# Fitting an antibody to the strands of a DUF3006 protein

The surface covered by this antibody Fv consists mostly of beta strands, with adjoining loops and a little helix. It belongs to a DUF3006 family protein from Paenibacillaceae. All structures and binding effects described here were predicted by computation, and none is an experimental finding.

Target sequence: MERGIIDRFEGEWVVIETEGTTRNILKSFLPEECKVGDAIIIENGAIRVDAHETAKRKTEAKQLMDELFE

Starting antibody: VH: EVQLVQSGAEVKKPGSSVKVSCKASGGTFSNDVISWVRQAPGQGLEWMGGIFIKDGYTNYAQKFQGRVTITADESTSTAYMELSSLRSEDTAVYYCARSLVGDYPYFDSWGQGTLVTVSS VL: NFMLTQPHSVSESPGKTVTISCTRSSGFISGVYVYWYQQRPGSAPTTVIYRNDQRPSGVPDRFSGSIDSSSNSASLTISGLKTEDEADYYCQSVDRIDMPFVFGGGTKLTVL

The predicted pose of the binder on its target:
Amino acid sequence: MERGIIDRFEGEWVVIETEGTTRNILKSFLPEECKVGDAIIIENGAIRVDAHETAKRKTEAKQLMDELFE
Amino acid sequence: EVQLVQSGAEVKKPGSSVKVSCKASGGTFSNDVISWVRQAPGQGLEWMGGIFIKDGYTNYAQKFQGRVTITADESTSTAYMELSSLRSEDTAVYYCARSLVGDYPYFDSWGQGTLVTVSS
Amino acid sequence: NFMLTQPHSVSESPGKTVTISCTRSSGFISGVYVYWYQQRPGSAPTTVIYRNDQRPSGVPDRFSGSIDSSSNSASLTISGLKTEDEADYYCQSVDRIDMPFVFGGGTKLTVL
């Protein structure tokens, strides 16, 4: 199992960051409409969105921003 | 386990074309990337290009752009590599290799190789 | 594009350890994955290391991979050398954006 974060889109490619390394995945192979910052899981050659981790990271980022600007 | 079986050896004249096949078994095929790698006698491995089966997206090494065509037939689980305008320096063993799209470019399977001899 | 430079040959005695280097000419080797292949004479290559330091099922743990960012290189290390390890070894990496594979020139390992 490999976990990654969608870093950016470059043409037909999605750049994924994992453990300080990047890899490219063809955009059409993502299971659904994905955005920069979404968490993904690659397991047994299959790619899926980690909706739980994506939501968790979004919530944590919002809390940090709220604390900084209160 | 995925197995890749390639077509037999070929002897070709300069200026002609060759088309090598690579039949996959034991997997789904549609989620595969099939790459082609050649090796001239006594030389190293040289990537030529590959095809993402599901989309038909192809990418070619710049050296071979314009001379190589990689195609696939999902109904027979077979990928093809065609090299045109053959020269004596194209004499090599041609391998196909497979990755799952999510594991690309990890080649988890290699074909047995196909010797192509270009002689005048 | 970039190149991967390997020594042409290395040799070492059975039971010892050898390290084969793979130096990337441009871009950062730590920014992408490196893969290693073994090819015995007359045979197709087989993968011995993927994603820098991972072993496929069936590859002995005496094969290991590493990355050195300061020298912009990857290394394949084989400990406890056996005569059956005598083969050609190739590193491989990808361009992050263009996605072509680049193989190193290959290293002939002789076990004396």
């Amino acid at each position: 199992m490999e976990r990654g974060i969608i870093d950016r889109f470059e043409g037909e490619w999605v750049v994924i960051e994992t453990e300080g390394t990047t890899r490219n995945i063809l955009k059409s192979f993502l299971p659904e409409e994905c955005k920069v910052g979404d968490a993904i899981i690659i397991e047994n050659g299959a790619i899926r969105v980690d909706a739980h981790e994506t939501a968790k990271r979004k919530t944590e980022a919002k809390q940090l921003m709220d604390e900084l600007f209160e | 386990e995925v197995q890749l079986v390639q077509s037999g050896a070929e002897v070709k004249k300069p200026g002609s074309s060759v088309k090598v096949s690579c039949k996959a078994s034991g997997g789904t095929f549609s989620n595969d990337v099939i790459s082609w790698v050649r090796q001239a006698p006594g030389q190293g491995l040289e990537w030529m290009g590959g095809i993402f089966i599901k989309d038909g997206y192809t990418n070619y090494a710049q050296k071979f752009q314009g001379r190589v065509t990689i195609t696939a037939d999902e109904s027979t689980s077979t990928a093809y590599m065609e090299l045109s305008s053959l020269r004596s320096e194209d004499t090599a063993v041609y391998y196909c290799a497979r990755s799952l799209v999510g594991d690309y470019p990890y080649f988890d399977s290699w074909g047995q190789g196909t010797l192509v001899t270009v002689s005048s | 594009n970039f190149m991967l430079t390997q020594p042409h040959s290395v040799s070492e005695s059975p039971g010892k350890t050898v390290t084969i280097s793979c130096t990337r000419s441009s871009g950062f080797i730590s920014g992408v994955y490196v893969y290693w292949y073994q090819q015995r004479p007359g045979s197709a290559p087989t993968t011995v290391i993927y994603r820098n330091d991972q072993r496929p099922s069936g590859v002995p743990d005496r094969f290991s991979g590493s990355i050195d960012s300061s020298s912009n290189s990857a290394s394949l290390t084989i400990s406890g050398l056996k005569t059956e390890d005598e083969a050609d070894y190739y590193c491989q990496s990808v361009d992050r954006i263009d996605m072509p594979f680049v193989f190193g020139g290959g290293t002939k390992l002789t076990v004396l």

Residues are numbered sequentially along each chain, not by an antibody convention.

## The loops of the binding site

The first variant carried light-chain G31Q/R96Q/M99Q, putting one glutamine in CDR-L1 and two in CDR-L3. The starting antibody could not be placed reliably on the target, so the old residues had no assignable contacts. The combination was a predicted loss for binding. Its placement was also uncertain, leaving the loss unexplained.

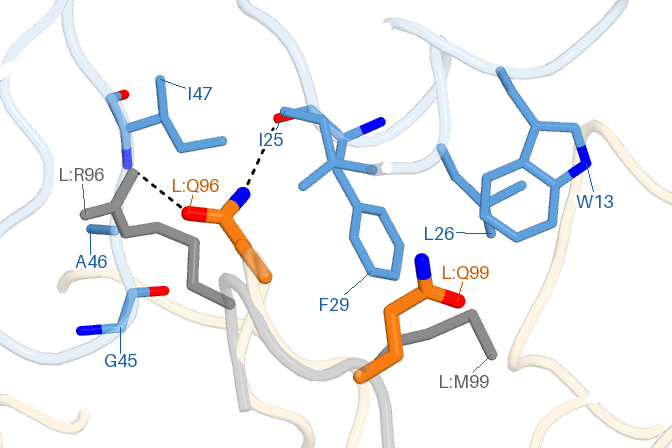
Light-chain R96Q/M99Q near target W13, I25, L26 and F29, with the old binder overlaid on the new pose (old side chains gray, new ones orange, target residues blue). Dashes in these pictures mark polar contacts in a single prediction; only those that persist from model to model count as bonds in the text.

The next variant, again made from the start, paired light-chain G31Q/M99Q with heavy-chain D55K, a charge reversal in CDR-H2. With these in the sequence, computed affinity was lower. No dependable binding geometry emerged to show why.

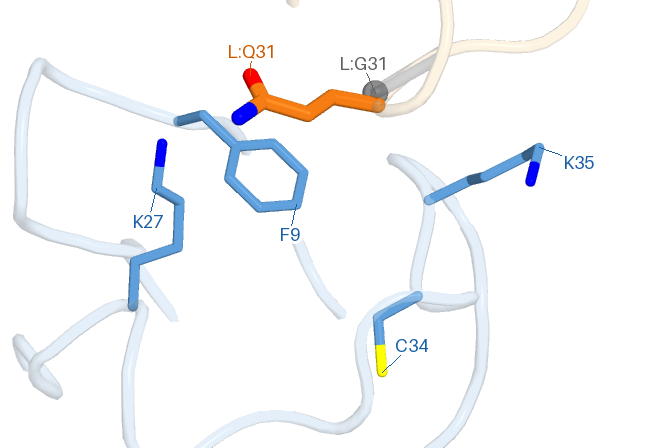
Light-chain G31Q near target F9, K27, C34 and K35, with the old binder overlaid on the new pose.

Light-chain M99Q was then tried alone, exchanging a greasy side chain for a polar one of similar length. According to the prediction, this variant bound worse than the start. It too lacked a trustworthy pose.

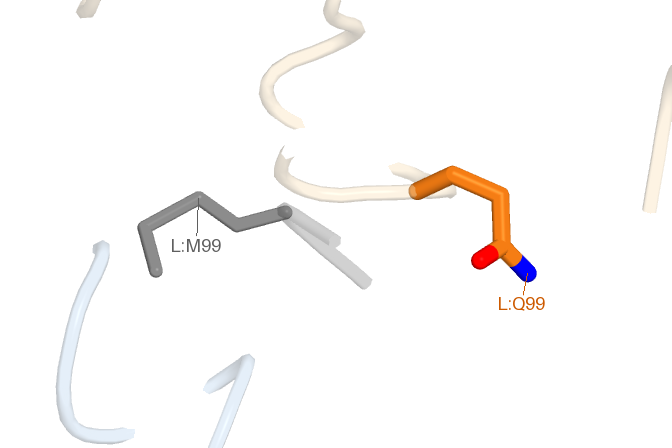
Light-chain M99Q, with the old binder overlaid on the new pose and no target residue near enough to draw.

Heavy-chain G102M gave a CDR-H3 glycine a long hydrophobic side chain. Introduced into the starting antibody, it impaired predicted binding, and the docking remained unresolved.

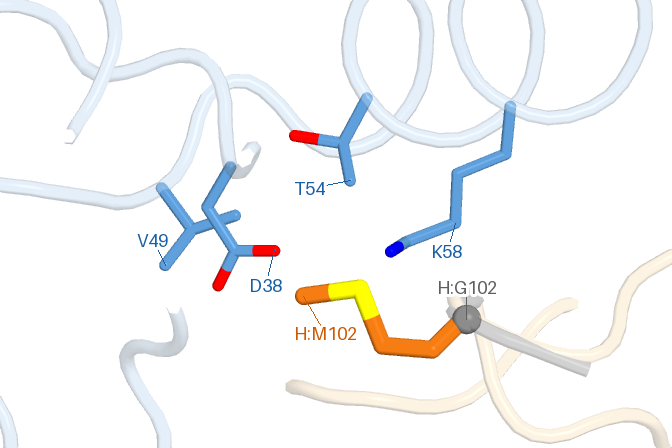
Heavy-chain G102M near target D38, V49, T54 and K58, with the old binder overlaid on the new pose.

## CDR-H3 and CDR-L3

Heavy-chain G102M/P105E came next, together with light-chain R96Q, all at positions without established contacts. They gave an improved computed affinity and were carried forward as the best design so far.

The antibody now had a defined pose. Heavy-chain M102 lay against a hydrophobic patch of target I25, F29, I42, G45 and I47, while its backbone hydrogen-bonded to target R23. Heavy-chain E105 grazed target R23 and N24, and light-chain Q96 hydrogen-bonded to target T22. Flexible methionine plausibly suited that patch, but G102M alone had lost ground, so the credit belonged to the combination.

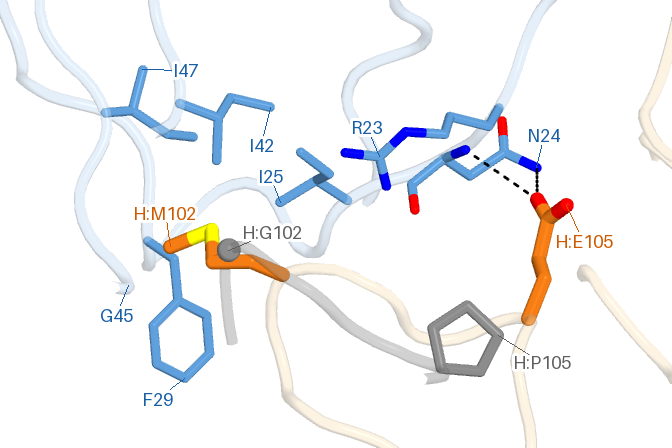
Heavy-chain G102M/P105E with target R23, N24, I25, F29, I42 and I47.

Light-chain F101H replaced a CDR-L3 phenylalanine that had no consistent contact with the target. It was a large predicted gain for binding and was kept. The histidine made no lasting contact either, but heavy-chain Y57 gained a hydrogen bond to target W13, and light-chain Q96 now both touched and hydrogen-bonded to target N24. The smaller, more polar ring may have let the surrounding loops settle differently.

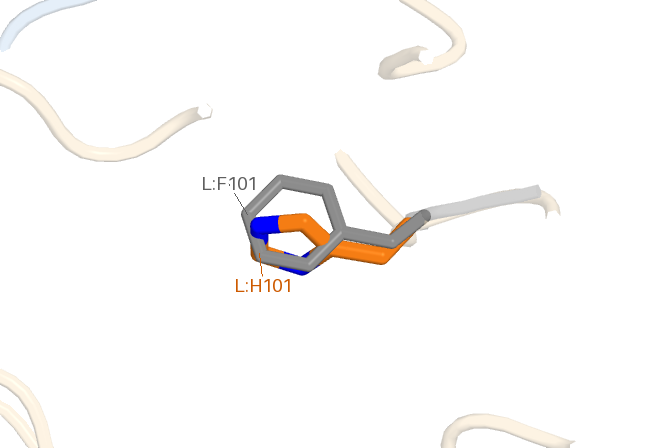
Light-chain F101H, with no target residue near enough to draw.

## CDR-L1 and CDR-H2

Light-chain V32N changed a CDR-L1 valine that only brushed target T21 and T22. Once it was in the sequence, predicted affinity was higher, and this became the best design so far. The asparagine hydrogen-bonded to target T22, and its backbone to T21. An amide probably suited these threonines because it can donate and accept hydrogen bonds, which valine's side chain cannot.

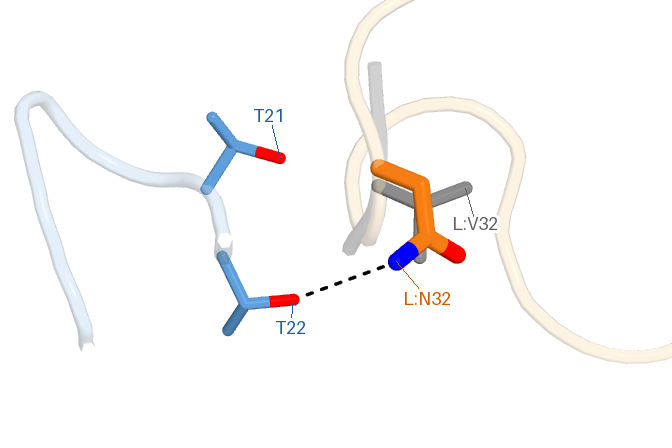
Light-chain V32N with target T21 and T22.

Heavy-chain N59L was combined with light-chain G31P/Y33K. Heavy-chain N59 had skimmed target W13, light-chain G31 had made backbone hydrogen bonds to target T21 and T22, and light-chain Y33 had rested on target T21 and R23. The variant was predicted to bind far worse than the best design so far.

The leucine packed against target W13, the lysine bonded to the target T22 backbone, and heavy-chain D55 reached target F29. However, the proline hardly met T22, heavy-chain Y57 let go of target W13, and heavy-chain D103 lost its salt bridge to target R23. Proline, which lacks a backbone NH, was a plausible culprit, though no variant isolated it.

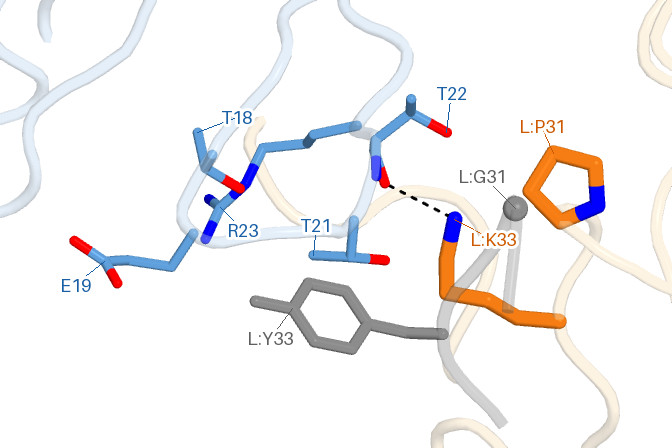
Light-chain G31P/Y33K with target T18, E19, T21, T22 and R23.

Heavy-chain Y57D removed a CDR-H2 tyrosine that lay against target E12, W13 and L26 and hydrogen-bonded to W13. The substitution severely impaired modelled binding. The antibody no longer docked convincingly, perhaps because aspartate gave up the ring's packing and brought a negative charge toward target E12.

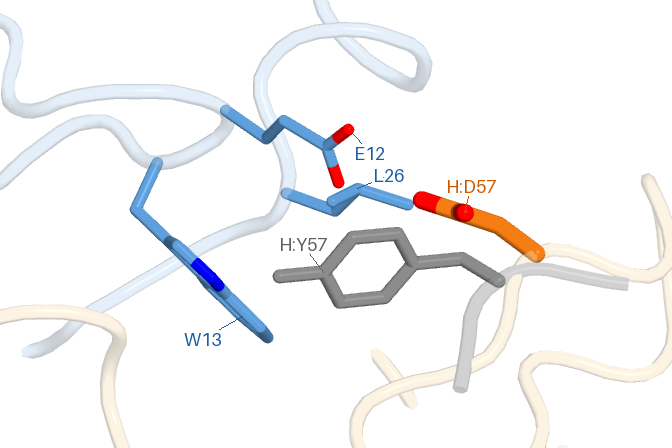
Heavy-chain Y57D with target E12, W13 and L26.

## Around target W13, R23 and N24

Light-chain V94H enlarged a CDR-L3 residue that lightly touched target N24. It gave a badly compromised predicted affinity. The histidine found no stable partner on the target. Light-chain Y33 gained a hydrogen bond to target E19, but heavy-chain Y57 lost its bond to target W13. Heavy-chain D103 and E105, both by then salt-bridged to target R23, lost those bridges. The extra bulk may have shifted the heavy-chain loops.

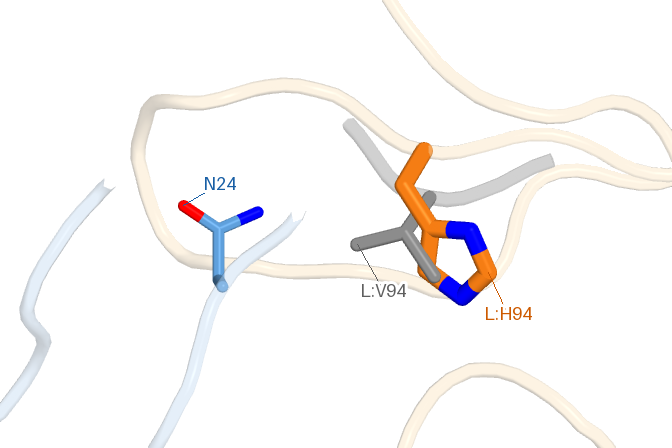
Light-chain V94H with target N24.

Heavy-chain Y104I exchanged a CDR-H3 ring that leaned on target W13 for a branched aliphatic side chain. This was a large computed loss for binding. Isoleucine still touched W13, and light-chain Y33 again bonded to target E19, but the heavy-chain Y57 hydrogen bond and both salt bridges to target R23 disappeared. The tyrosine's shape probably helped position its neighbours.

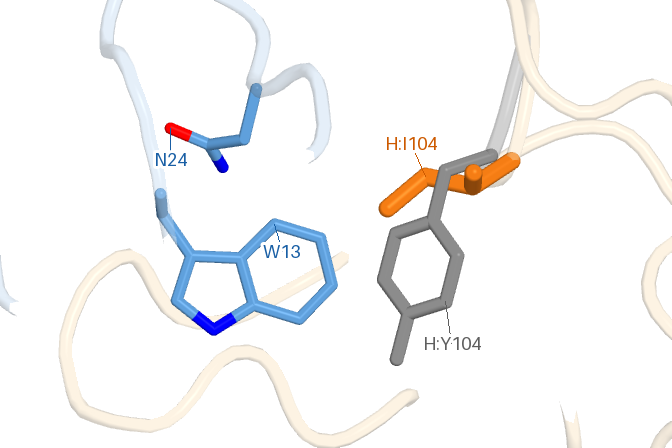
Heavy-chain Y104I with target W13 and N24.

Heavy-chain D103Y replaced the aspartate paired with target R23. With tyrosine there, expected affinity was much lower. The ring lay against R23 and light-chain Y33 reached target T18, but the salt bridge was gone, as was the packing of light-chain R51 on target R23. Added bulk apparently could not make up for the missing charge.

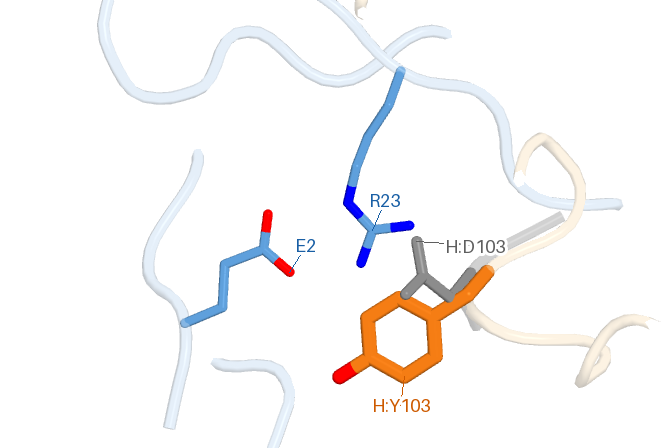
Heavy-chain D103Y with target E2 and R23.

## The target's helix and flanking strands

Heavy-chain D55N removed the charge from a CDR-H2 residue that hydrogen-bonded to target S28, in a helix. According to the prediction, it bound about as well as the best design so far, and it was not kept. Asparagine made the same bond, suggesting that this contact did not need a charge.

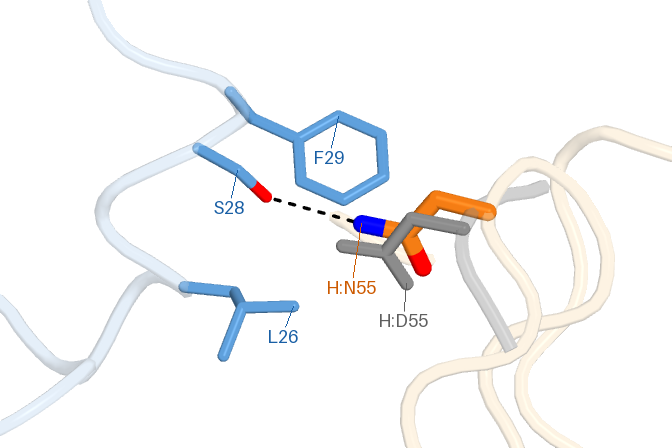
Heavy-chain D55N with target L26, S28 and F29.

Light-chain Y33W enlarged the CDR-L1 ring resting on target T21 and R23. It strongly impaired predicted binding. Tryptophan retained both contacts and added target T18, but light-chain R51 no longer packed against target R23. The larger ring may have crowded that neighbour, although the contacts did not fully explain so large a drop.

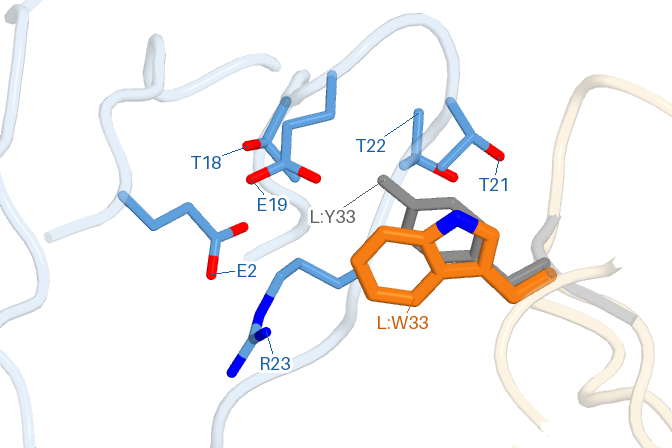
Light-chain Y33W with target E2, T18, E19, T21, T22 and R23.

Heavy-chain Y57R/V101E was combined with light-chain Q96P. Heavy-chain Y57 had covered target E12, W13 and L26, and heavy-chain V101 had touched target F29. Light-chain Q96 had hydrogen-bonded to target R8, T22 and N24 and lain against V15 and N24. Together they left computed affinity severely compromised, with no reliable pose. Charges beside aromatic surfaces and the loss of glutamine's amide could each have contributed.

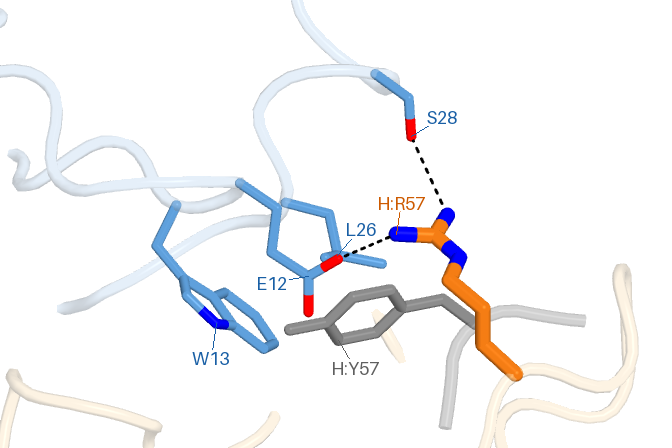
Heavy-chain Y57R with target E12, W13, L26 and S28.

Light-chain R51I replaced a CDR-L2 arginine that formed a salt bridge with target E2 and lay against target R23 despite their like charges. It was a major predicted loss for binding. Isoleucine scarcely reached R23, and heavy-chain E105 stopped packing there, though light-chain Y33 gained a hydrogen bond to target T18. The arginine's bridge and reach probably outweighed any repulsion.

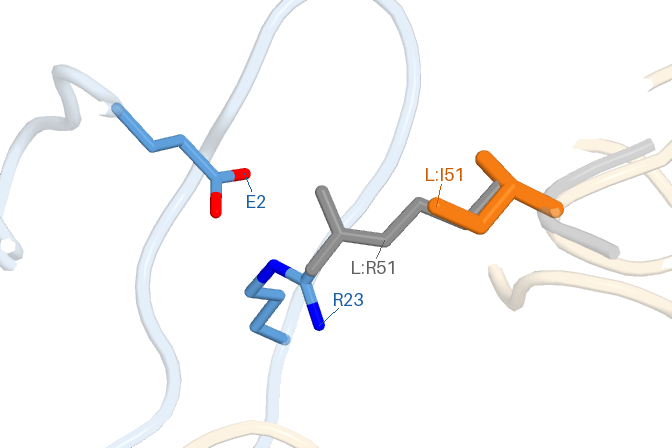
Light-chain R51I with target E2 and R23.

## The interface as a whole

The best design overall carried heavy-chain G102M/P105E and light-chain V32N/R96Q/F101H. It was predicted to bind far better than the start, with moderate confidence in the modelled interface.

Final antibody: VH: EVQLVQSGAEVKKPGSSVKVSCKASGGTFSNDVISWVRQAPGQGLEWMGGIFIKDGYTNYAQKFQGRVTITADESTSTAYMELSSLRSEDTAVYYCARSLVMDYEYFDSWGQGTLVTVSS VL: NFMLTQPHSVSESPGKTVTISCTRSSGFISGNYVYWYQQRPGSAPTTVIYRNDQRPSGVPDRFSGSIDSSSNSASLTISGLKTEDEADYYCQSVDQIDMPHVFGGGTKLTVL

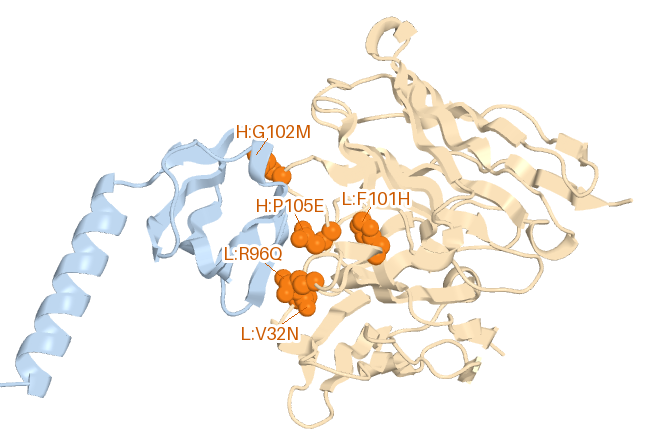
The final complex, with the target pale blue, the binder pale orange and side chains that differ from the start as orange spheres.

The predictions favored a binder that surrounded target R23 with acids at heavy-chain 103 and 105, tyrosine at light-chain 33, and an arginine at light-chain 51 that also reached target E2. They favored tyrosines at heavy-chain 57 and 104 against target W13, and amides at light-chain 32 and 96 along target T21, T22 and N24. Methionine at heavy-chain 102 covered the hydrophobic patch, though its benefit appeared only alongside heavy-chain E105 and light-chain Q96.

Behind these contacts, the predictions preferred histidine to phenylalanine at light-chain 101 and valine to histidine at light-chain 94, while heavy-chain 55 accepted either acid or amide. They argued against trading salt bridges for packing, enlarging light-chain Y33 or putting a charge in place of heavy-chain Y57. Less directly, they also cautioned against prolines at light-chain 31 and 96, where the binder hydrogen-bonded to the target.